# Nanobody replacements against a D-alanyl-D-alanine carboxypeptidase-related protein

Target, a D-alanyl-D-alanine carboxypeptidase-related protein from Alteromonadales: MHPAAAKAFAAMQHQAAKAGIKLAVTSGYRSFERQLAIWNAKATGKRPLLDAKGQPLDGSSLDADKLIDTILLWSALPGCSRHHWGTDLDVFDAARIEKDALKLEAWEYAKDGPCHALANWLIESGEAFGFFLPYQAGKSGVSPEPWHISFAPAAQFAINQFDTNLLRSVIAASDMALKDTVLLRLDTLVERYVRHFAAPSFTFDELDLRHE

Starting nanobody (VHH): QVQLQESGGGLVQPGGSLRLSCAASGFTFSDYHMSWVRQAPGEGREWVSYISPIGDVRYYADSVKGRFTIARDNVKNTLYLLMDSLKSDDTAVYYCARVNIDKPKVGSLEYLDVWGQGTQVTVSS

Predicted structure:
């Protein structure tokens, strides 16, 4: 995690504790290679493939376009996850649920779920510390993720540096399943899943993330 | 005694620049989020800008986007607002305000617990 993001997160944790919320991280940085492994496992049937309602599908009957779209319902395209930037965290309320019990499902953050108070607190208070929720209903290409927060100053620098042609070269050199179809659609996929997200409520200054 | 004292206001032509300063005393300045707020003649108060304690998170109202820069010097206990490309609509009294340590909230006037006396900025066309 970027040092400024880590410091801002620690300050936010301290403030959340005053509201009775134990703000904790379940996932942060994710490499291209780790996301590629998840992608390939779903594309080849080694991990469950789920429809929009979360029910298992047999992916062997889907053409390449439909298989790609189905994987993207619940998993990022390798190279297109905000977790690659080290600016984004999946969080939960450790006062109300153990990490081992957490599924990262929308009901856990909705009314009566163990993370509902955290979800509301993040909406009300997160931007004071530079964190916003990029994946919201009707505002992002990725489905709503009430657990997913992003440190705006560093994340904005990362998205401004995002280079689709560099990603095209990385994908072309990789063992990505469905690679040829992904490469044909890459501009559209980047527009939907990288460029279309819920913006922070306020205009802010970005931080330069290039090395040190 | 907790105090905020603004300075640097004045009369300027459209397109001009000013730097406002806010001297803080009587509290640990580096622990607090800070804001600038302005009030035009006959209008309510308008939030302008917000800065985190170490200065790494800086926010702006859309009306000043790209023209104003908030900064702080925690060694000198001073908050700044650098105003460029000033317009007649920027004419206002500008206030430095401290954000309540227990209730930091961007864009809200409700949780600003210490205010300066204000400094007048007049942009004359």
């Amino acid at each position: 995690m970027h040092p400024a993001a880590a410091k801002a997160f620690a300050a936010m944790q301290h403030q959340a504790a005053k509201a009775g919320i134990k703000l904790a991280v379940t996932s942060g940085y994710r490499s291209f290679e780790r996301q590629l492994a998840i992608w390939n496992a779903k594309a080849t049937g080694k991990r469950p493939l789920l429809d929009a309602k979360g029910q298992p599908l047999d992916g062997s009957s889907l053409d390449a376009d439909k298989l790609i779209d189905t994987i993207l319902l619940w998993s990022a395209l390798p190279g297109c996850s905000r977790h690659h930037w080290g600016t984004d965290l999946d969080v939960f309320d450790a006062a109300r649920i153990e990490k081992d019990a957490l599924k990262l499902e929308a009901w856990e953050y909705a009314k009566d779920g163990p993370c509902h108070a955290l979800a509301n607190w993040l909406i009300e208070s997160g931007e004071a510390f530079g964190f916003f929720l990029p994946y919201q209903a009707g505002k992002s290409g990725v489905s709503p993720e009430p657990w997913h927060i992003s440190f705006a100053p560093a994340a904005q620098f990362a998205i401004n540096q995002f280079d689709t042609n560099l990603l095209r070269s990385v994908i072309a050199a990789s063992d990505m399943a469905l690679k040829d179809t992904v490469l044909l659609r890459l501009d559209t996929l980047v527009e939907r899943y990288v460029r279309h997200f819920a913006a922070p409520s306020f205009t802010f200054d970005e931080l330069d993330l290039r090395h040190e | 005694q907790v105090q905020l004292q603004e300075s640097g206001g004045g009369l300027v032509q459209p397109g001009g620049s000013l730097r406002l300063s806010c001297a803080a005393s009587g509290f640990t300045f580096s622990d607090y989020h800070m804001s600038w707020v302005r009030q035009a003649p006959g209008e309510g108060r308008e939030w302008v800008s917000y800065i985190s304690p170490i200065g790494d998170v800086r926010y702006y109202a859309d009306s000043v986007k790209g023209r104003f820069t908030i900064a702080r010097d925690n060694v000198k206990n001073t908050l700044y607002l650098l105003m460029d490309s000033l317009k007649s609509d920027d004419t206002a009294v500008y206030y430095c305000a401290r954000v309540n340590i227990d209730k930091p909230k961007v864009g809200s006037l409700e949780y600003l617990d210490v205010w300066g006396q204000g400094t007048q900025v007049t942009v004359s066309s």

Residues were numbered sequentially along each chain, not by an antibody scheme. All structures and binding changes were computed, and none was measured at the bench.

The site on the target joined helical residues (Lys7, Gln15, Lys18 and Glu127 to Phe129) with loop residues Gly130 and Phe151 and the stretch from Phe202 to Asp205. The binder covered it mainly with CDR2, CDR3 and nearby framework. Each trial was made from, and compared with, the best design so far, called the parent.

## Trial 1: Val57Leu and Arg58Thr

In the binder's CDR2, Val57 lay against target Gly130 and Phe151, while Arg58 held target Asp205 through a salt bridge and a backbone hydrogen bond. With both replacements, the binder was predicted to bind less avidly, and the parent was kept. Leu57 moved to target Phe129, Thr58 found no lasting partner, and binder Tyr60 lost its hydrogen bond to target Asp205. Releasing that aspartate may have contributed.

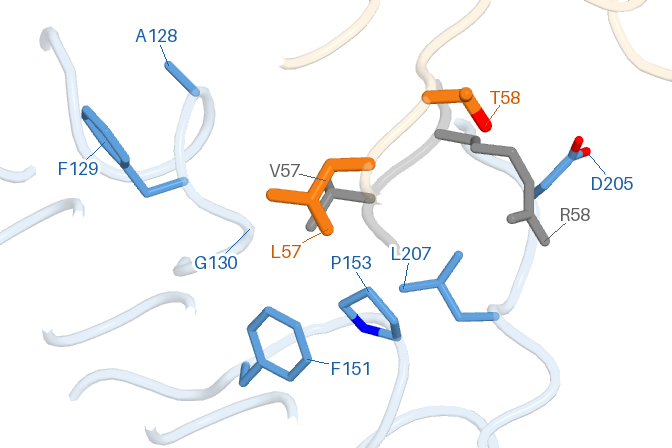
Val57Leu and Arg58Thr near target Phe129, Phe151 and Asp205, with old side chains gray, new ones orange and target residues blue. Throughout, dashed lines are the polar contacts of just the one model drawn; the text counts only contacts that most of the models share.

## Trial 2: Pro104Asn

Pro104, in CDR3, rested on target Gln15, Ala128 and Phe129. With Pro104Asn in place, predicted binding fell sharply. No reliable bound structure emerged, but a small polar side chain probably suited this partly nonpolar patch poorly.

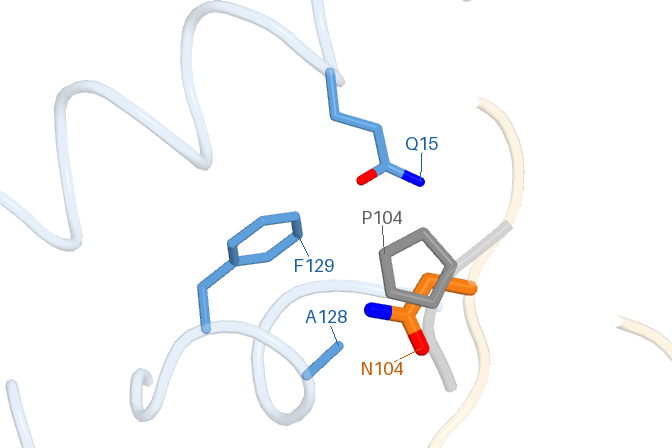
Pro104Asn beside target Gln15, Ala128 and Phe129.

## Trial 3: Tyr59Phe and Ile101Pro

Tyr59, in CDR2, hydrogen-bonded to the backbone of target Glu127 and lay against that residue, Phe202 and Phe204. Ile101, in CDR3, grazed target Gln15 and Lys18. If both replacements were made, the prediction was that binding would be severely compromised. The binder could not be placed with confidence; the missing hydroxyl, a proline-constrained CDR3 or both could have been responsible.

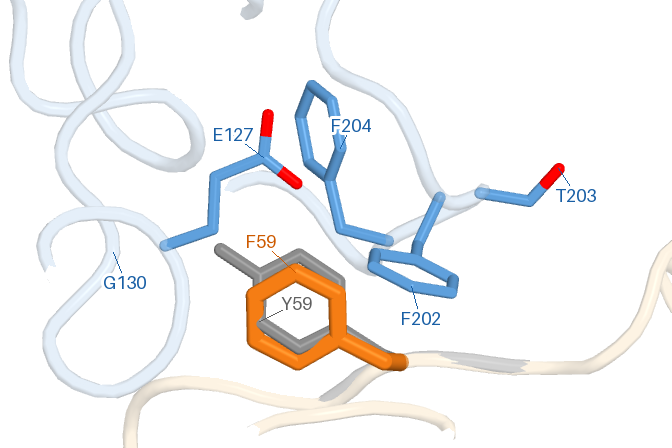
Tyr59Phe laid onto the parent's pose, near target Glu127, Phe202 and Phe204.

## Trial 4: Tyr59Gln

Binder Tyr59, between target Glu127, Phe202 and Phe204, was next replaced alone. For the Tyr59Gln variant, computed affinity dropped far below the parent's, with no dependable pose. Glutamine can form hydrogen bonds, but probably could not replace the ring's packing against the two phenylalanines.

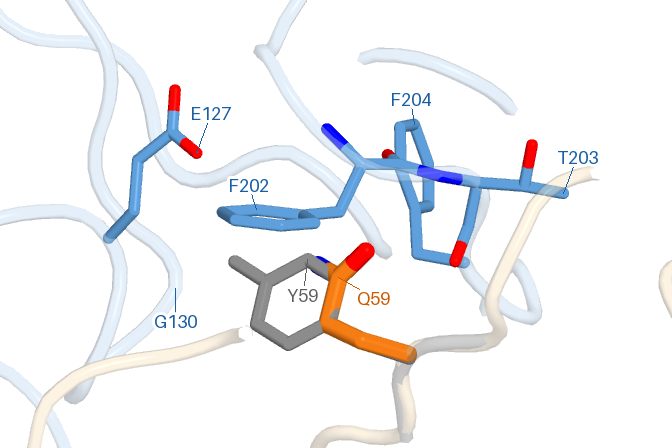
Tyr59Gln laid onto the parent's pose, near target Glu127, Phe202 and Phe204.

## Trial 5: Tyr50Phe

Tyr50, in CDR2, touched target Ala128. Computed against the parent, Tyr50Phe was positive for binding and was carried forward. Phe50 kept that contact, and binder His33 gained a hydrogen bond to the same residue's backbone. Binder Val106 reached target Glu127, while Pro104 left target Gln15. Removing the hydroxyl may have let neighboring residues settle differently.

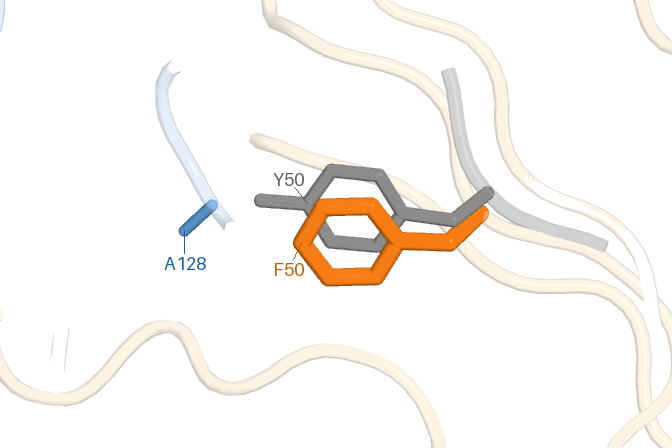
Tyr50Phe beside target Ala128.

## Trial 6: Phe50Tyr and Ile101Lys

Binder Phe50 sat on target Ala128, and Ile101 only brushed target Gln15. With tyrosine restored and lysine added, the binder was expected to bind more avidly, and it became the parent. Tyr50 now hydrogen-bonded to the backbone of target Ala128, and binder Pro104 regained target Gln15.

Only Ile101Lys separated this design from the start, so it accounted for the gain over that sequence. Its faint contacts with target Gln15 and Lys18 did not explain why.

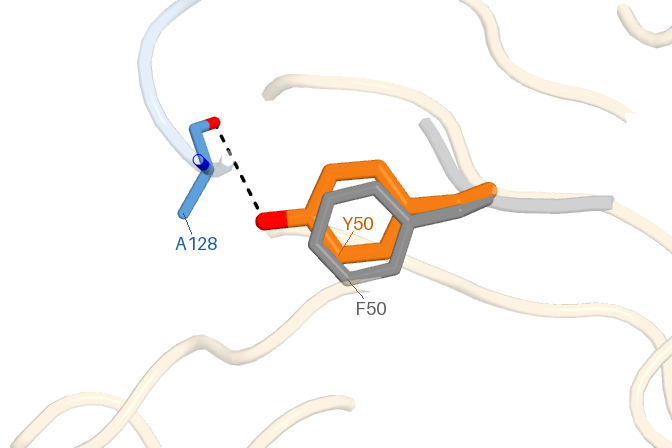
Phe50Tyr beside target Ala128.

## Trial 7: Gly55Leu and Arg58Lys

In CDR2, Gly55 had no persistent target contact, and Arg58 paired with target Asp205. With both replacements in place, modelled binding fell steeply. No trustworthy pose was obtained, and this trial could not separate their effects.

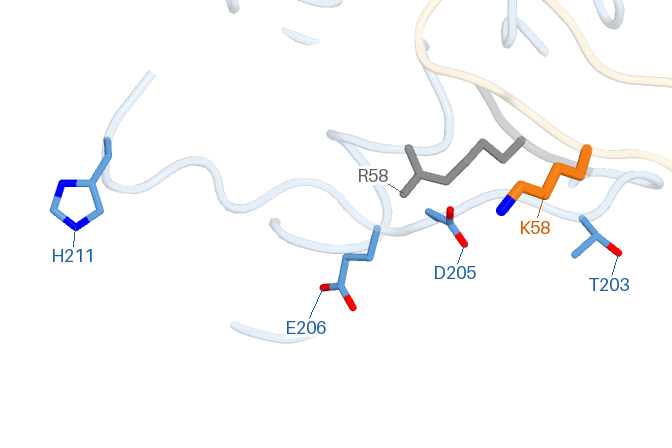
Arg58Lys near target Thr203, Asp205 and Glu206.

## Trial 8: Gly55Leu

Binder Gly55, which lacked a regular target partner, was replaced alone. If this replacement were made, binding was predicted to be badly compromised. The complex was too uncertain to interpret, though leucine may have been hard to accommodate with the surrounding residues unchanged.

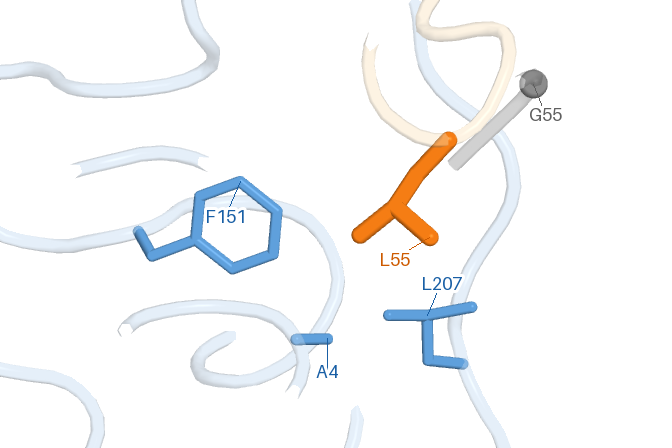
Gly55Leu near target Ala4, Phe151 and Leu207.

## Trial 9: Val57Leu

In this parent, Val57 nestled against target Phe129, Gly130 and Phe151. For the Val57Leu variant, predicted affinity fell far below the parent's. Leu57 lost target Phe151, and binder Tyr50 lost its hold on target Ala128, although CDR3 gained contacts with target Glu124 and Ser125. The longer side chain seemed to unsettle the existing fit without enough compensation.

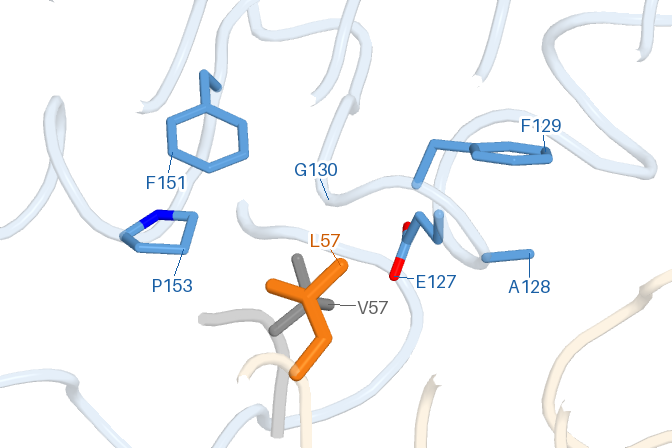
Val57Leu near target Phe129, Gly130 and Phe151.

## Trial 10: Gly55Leu and Pro104Ile

Binder Gly55 made no lasting contact, while Pro104 lay on target Gln15, Ala128 and Phe129. Computed against the parent, the pair was strongly negative for binding. Leu55 reached target Ala4 and Phe151, and Ile104 touched target Gln15 and hydrogen-bonded through its backbone to target Ser125. However, binder Val57 left target Phe129 and Gly130, and binder Tyr50 lost its hydrogen bond. These losses apparently outweighed the gains.

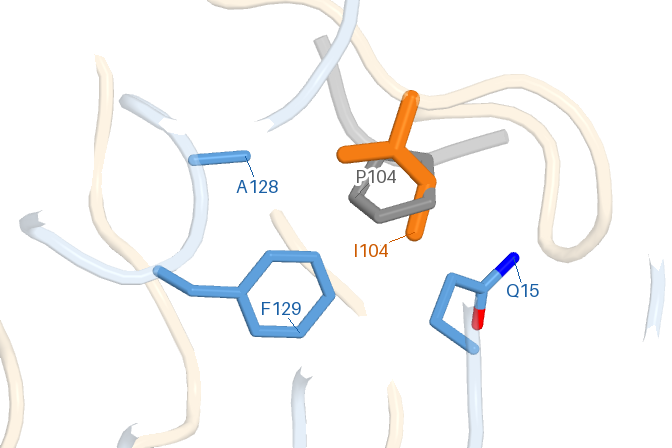
Pro104Ile beside target Gln15, Ala128 and Phe129.

## Trial 11: Tyr59Asn and Val106Tyr

Binder Tyr59 bridged target Glu127, Phe202 and Phe204, and Val106, in CDR3, touched target Ala128 and Phe202. With these replacements, the binder was predicted to bind far less avidly, and its placement was unresolved. Losing the ring at 59 was a plausible cause, as in trial 4, though added bulk at 106 could also have mattered.

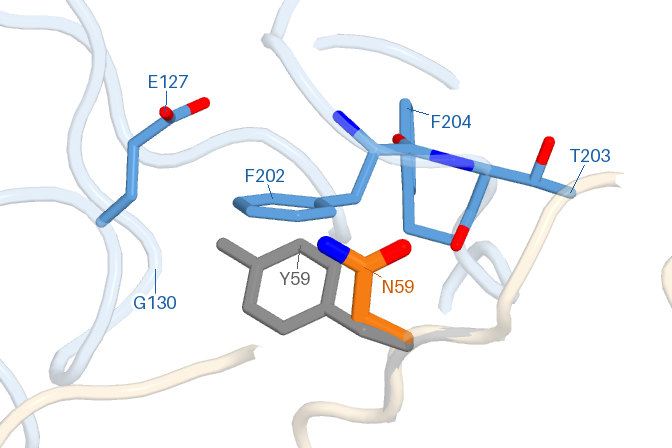
Tyr59Asn laid onto the parent's pose, near target Glu127, Phe202 and Phe204.

## Trial 12: Arg58Lys

Binder Arg58 met target Asp205 through packing, a backbone hydrogen bond and a salt bridge. With Arg58Lys in place, computed binding fell markedly. Lys58 kept the first two interactions but lost the salt bridge, suggesting that positive charge alone could not match arginine's reach and geometry in this pose.

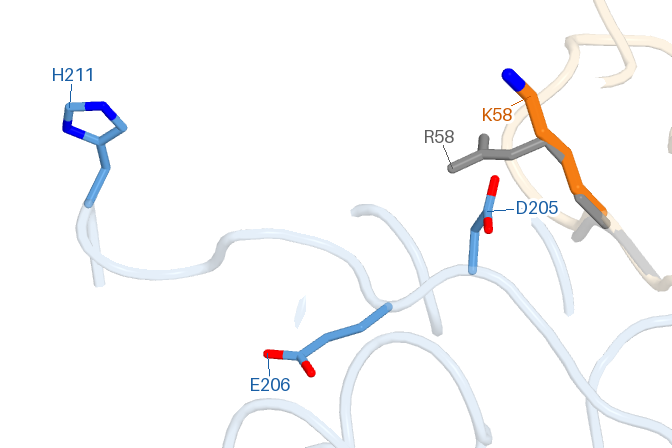
Arg58Lys near target Asp205, Glu206 and His211.

## Trial 13: Gly55Leu, Val57Leu and Pro104Ile

Binder Gly55 had no stable partner, Val57 touched target Phe129, Gly130 and Phe151, and Pro104 touched target Gln15, Ala128 and Phe129. If all three were replaced, the prediction was that binding would improve. This variant became the parent.

The binder shifted on the target. Leu55 settled on target Ala4 and Lys7, Leu57 on target Pro153 and Phe204, and binder Ile54 gained target Ala8 and Ala11. Ile104 kept target Gln15 and made a backbone hydrogen bond to target Ser125. Binder Tyr59 took over from Tyr50 in bonding to the backbone of target Ala128, while binder Arg58 lost its backbone bond to target Asp205.

Val57Leu alone and the other two as a pair had each fared far worse. Together they probably supported a new seating that gave the larger side chains nonpolar partners.

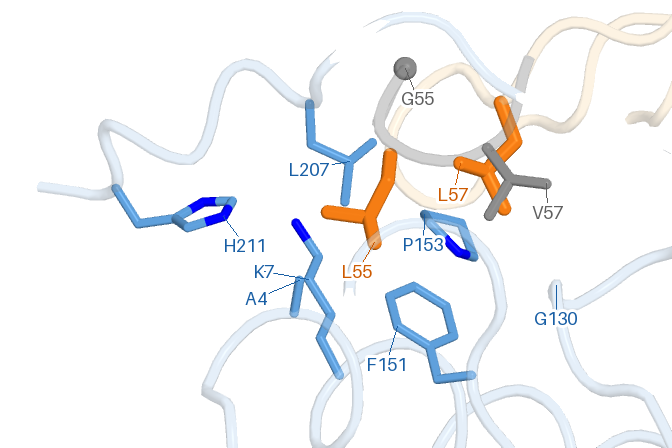
Val57Leu and Gly55Leu near target Ala4, Lys7, Phe151 and Pro153.

## Trial 14: Lys105Arg and Ser108Arg

In CDR3, Lys105 formed a salt bridge with target Glu124, and Ser108 had no consistent contact. For the double variant, predicted affinity stayed about level, and the parent was retained. Arg105 preserved the bridge, while Arg108 only skimmed the same glutamate, so the extra charge seemed to add little.

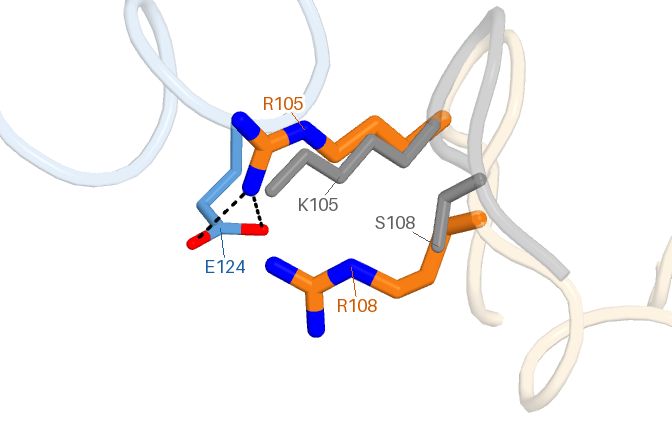
Lys105Arg and Ser108Arg beside target Glu124.

## Trial 15: Ile54Leu, Leu55Asp and Asp102Gln

Binder Ile54 covered target Ala8, Ala11 and Phe129, and Leu55 covered target Ala4 and Lys7. Asp102, in CDR3, made a salt bridge to target Lys18 and a backbone hydrogen bond to target Gln15. Computed against the parent, the set was strongly negative for binding and gave no credible pose. Altered branching at 54, a charge replacing nonpolar packing at 55 and a lost charge at 102 were all possible causes.

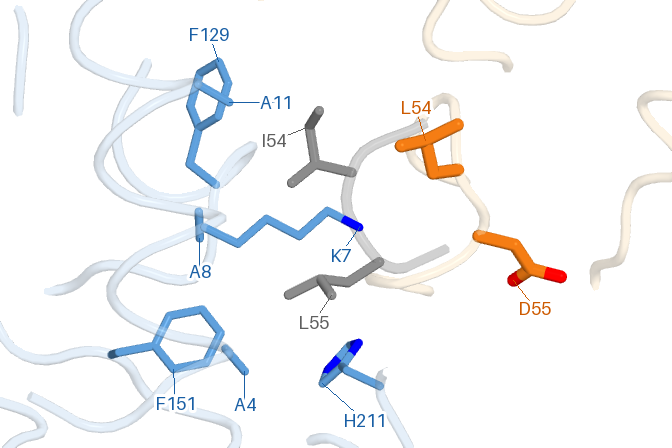
Ile54Leu and Leu55Asp laid onto the parent's pose, near target Ala4, Lys7, Ala8 and Ala11.

## Trial 16: Leu55Ile and Leu57Phe

Binder Leu55 lay on target Ala4 and Lys7, and Leu57 on target Pro153 and Phe204. With both replacements, the binder was expected to bind much less avidly. Ile55 kept only target Ala4, and Phe57 traded target Phe204 for Phe129 and Phe151. Framework Lys65 lost its hydrogen bonds to target Thr203. Both new residues were hydrophobic, so shape was the likely problem.

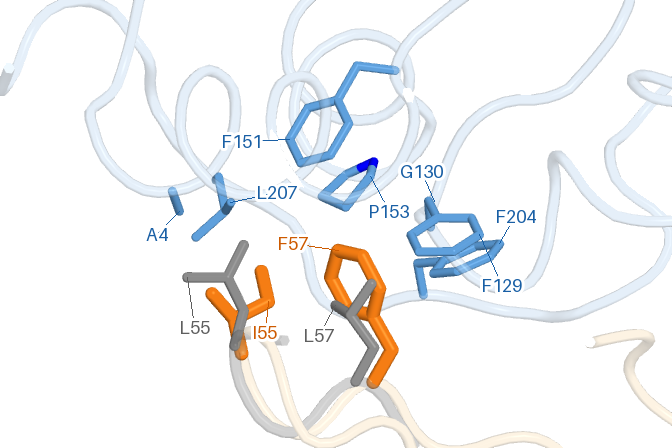
Leu57Phe and Leu55Ile near target Ala4, Phe129, Phe151 and Pro153.

## Trial 17: Leu57Ile and Arg58Lys

Binder Leu57 contacted target Pro153 and Phe204, and Arg58 now merely grazed the latter. With both replacements in place, predicted binding fell sharply. Ile57 exchanged target Phe204 for Phe151, and Lys58 made only glancing contacts. Binder Tyr59 lost its packing against target Ala128, and Lys65 its bond to the backbone of target Thr203. A looser hold on that target loop may have contributed.

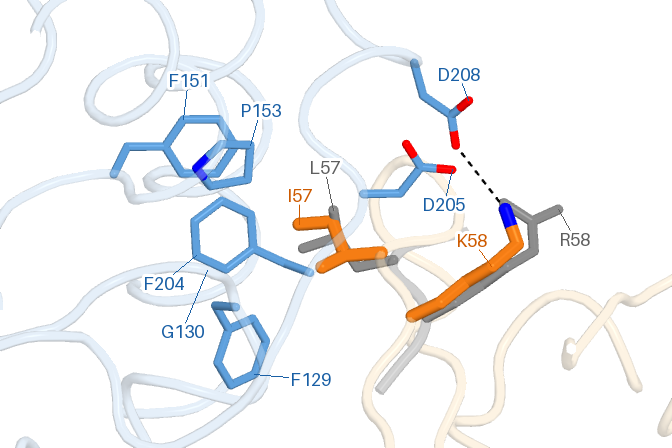
Leu57Ile and Arg58Lys near target Phe151, Pro153, Phe204 and Asp205.

## Trial 18: Arg58Thr and Asp102Gln

Binder Arg58 brushed target Phe204, and Asp102 engaged target Gln15 and Lys18. If both were replaced, binding was predicted to be compromised, so the parent stood. Gln102 kept the backbone hydrogen bond to target Gln15 but, being neutral, lost the salt bridge. Binder Leu57 and Lys65 also released target Phe204 and Thr203, respectively. Either replacement could have caused the decline.

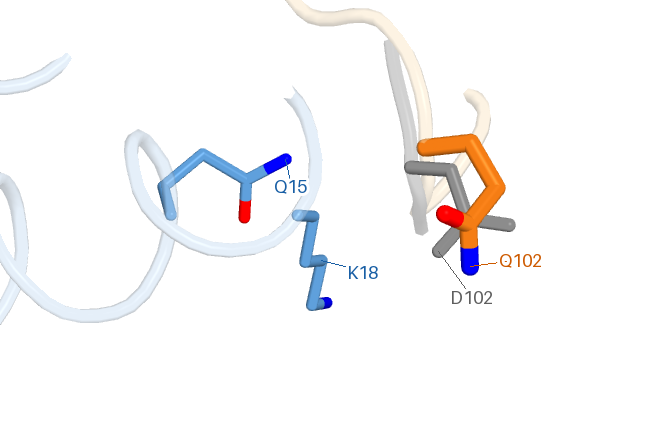
Asp102Gln beside target Gln15 and Lys18.

## The best design

The best design came from trial 13 and carried Gly55Leu, Val57Leu, Ile101Lys and Pro104Ile. Its predicted binding was far better than the starting nanobody's, and its interface was modelled with confidence.

Final sequence: QVQLQESGGGLVQPGGSLRLSCAASGFTFSDYHMSWVRQAPGEGREWVSYISPILDLRYYADSVKGRFTIARDNVKNTLYLLMDSLKSDDTAVYYCARVNKDKIKVGSLEYLDVWGQGTQVTVSS

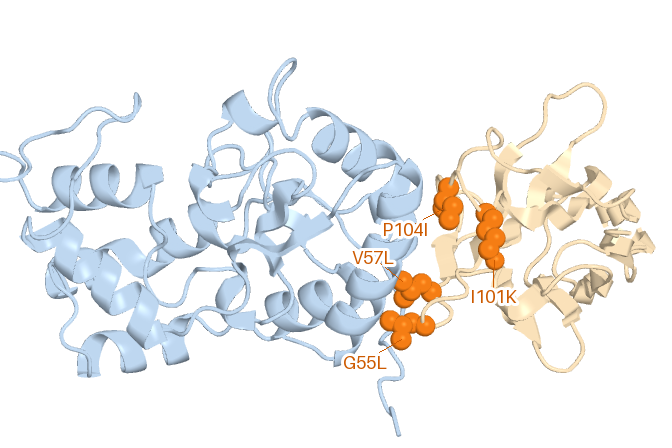
The whole final complex, with the target pale blue, the binder pale orange and side chains that differ from the start as orange spheres.

## What this target wants from a binder

The predictions favored a nonpolar CDR2 face: Ile54 and Leu55 along the target helix from Ala4 to Ala11, and Leu57 against target Pro153 and Phe204. The two leucines helped only when introduced together with Ile104. Tyrosine was favored at binder position 59, offering a ring to target Phe202 and Phe204 and a hydroxyl to the backbone of target Glu127 and Ala128. Binder Trp47 and Val106 added packing against target Phe202, and binder Lys65 hydrogen-bonded to target Thr203.

In CDR3, the predictions favored lysine at 101, whose backbone bonded to target Gln15 and Lys18 in the final complex. They also supported complementary charges, with aspartate at 102 facing target Lys18 and lysine or arginine at 105 facing target Glu124.

They disfavored smaller polar residues at binder position 59, asparagine at 104, and lysine at 58 where arginine bridged to target Asp205. Combinations that neutralized 102, or put aspartate or isoleucine at 55 or isoleucine or phenylalanine at 57, also fared poorly, though those effects were not isolated. Above all, the predictions favored nonpolar side chains whose shapes fitted the target as a set.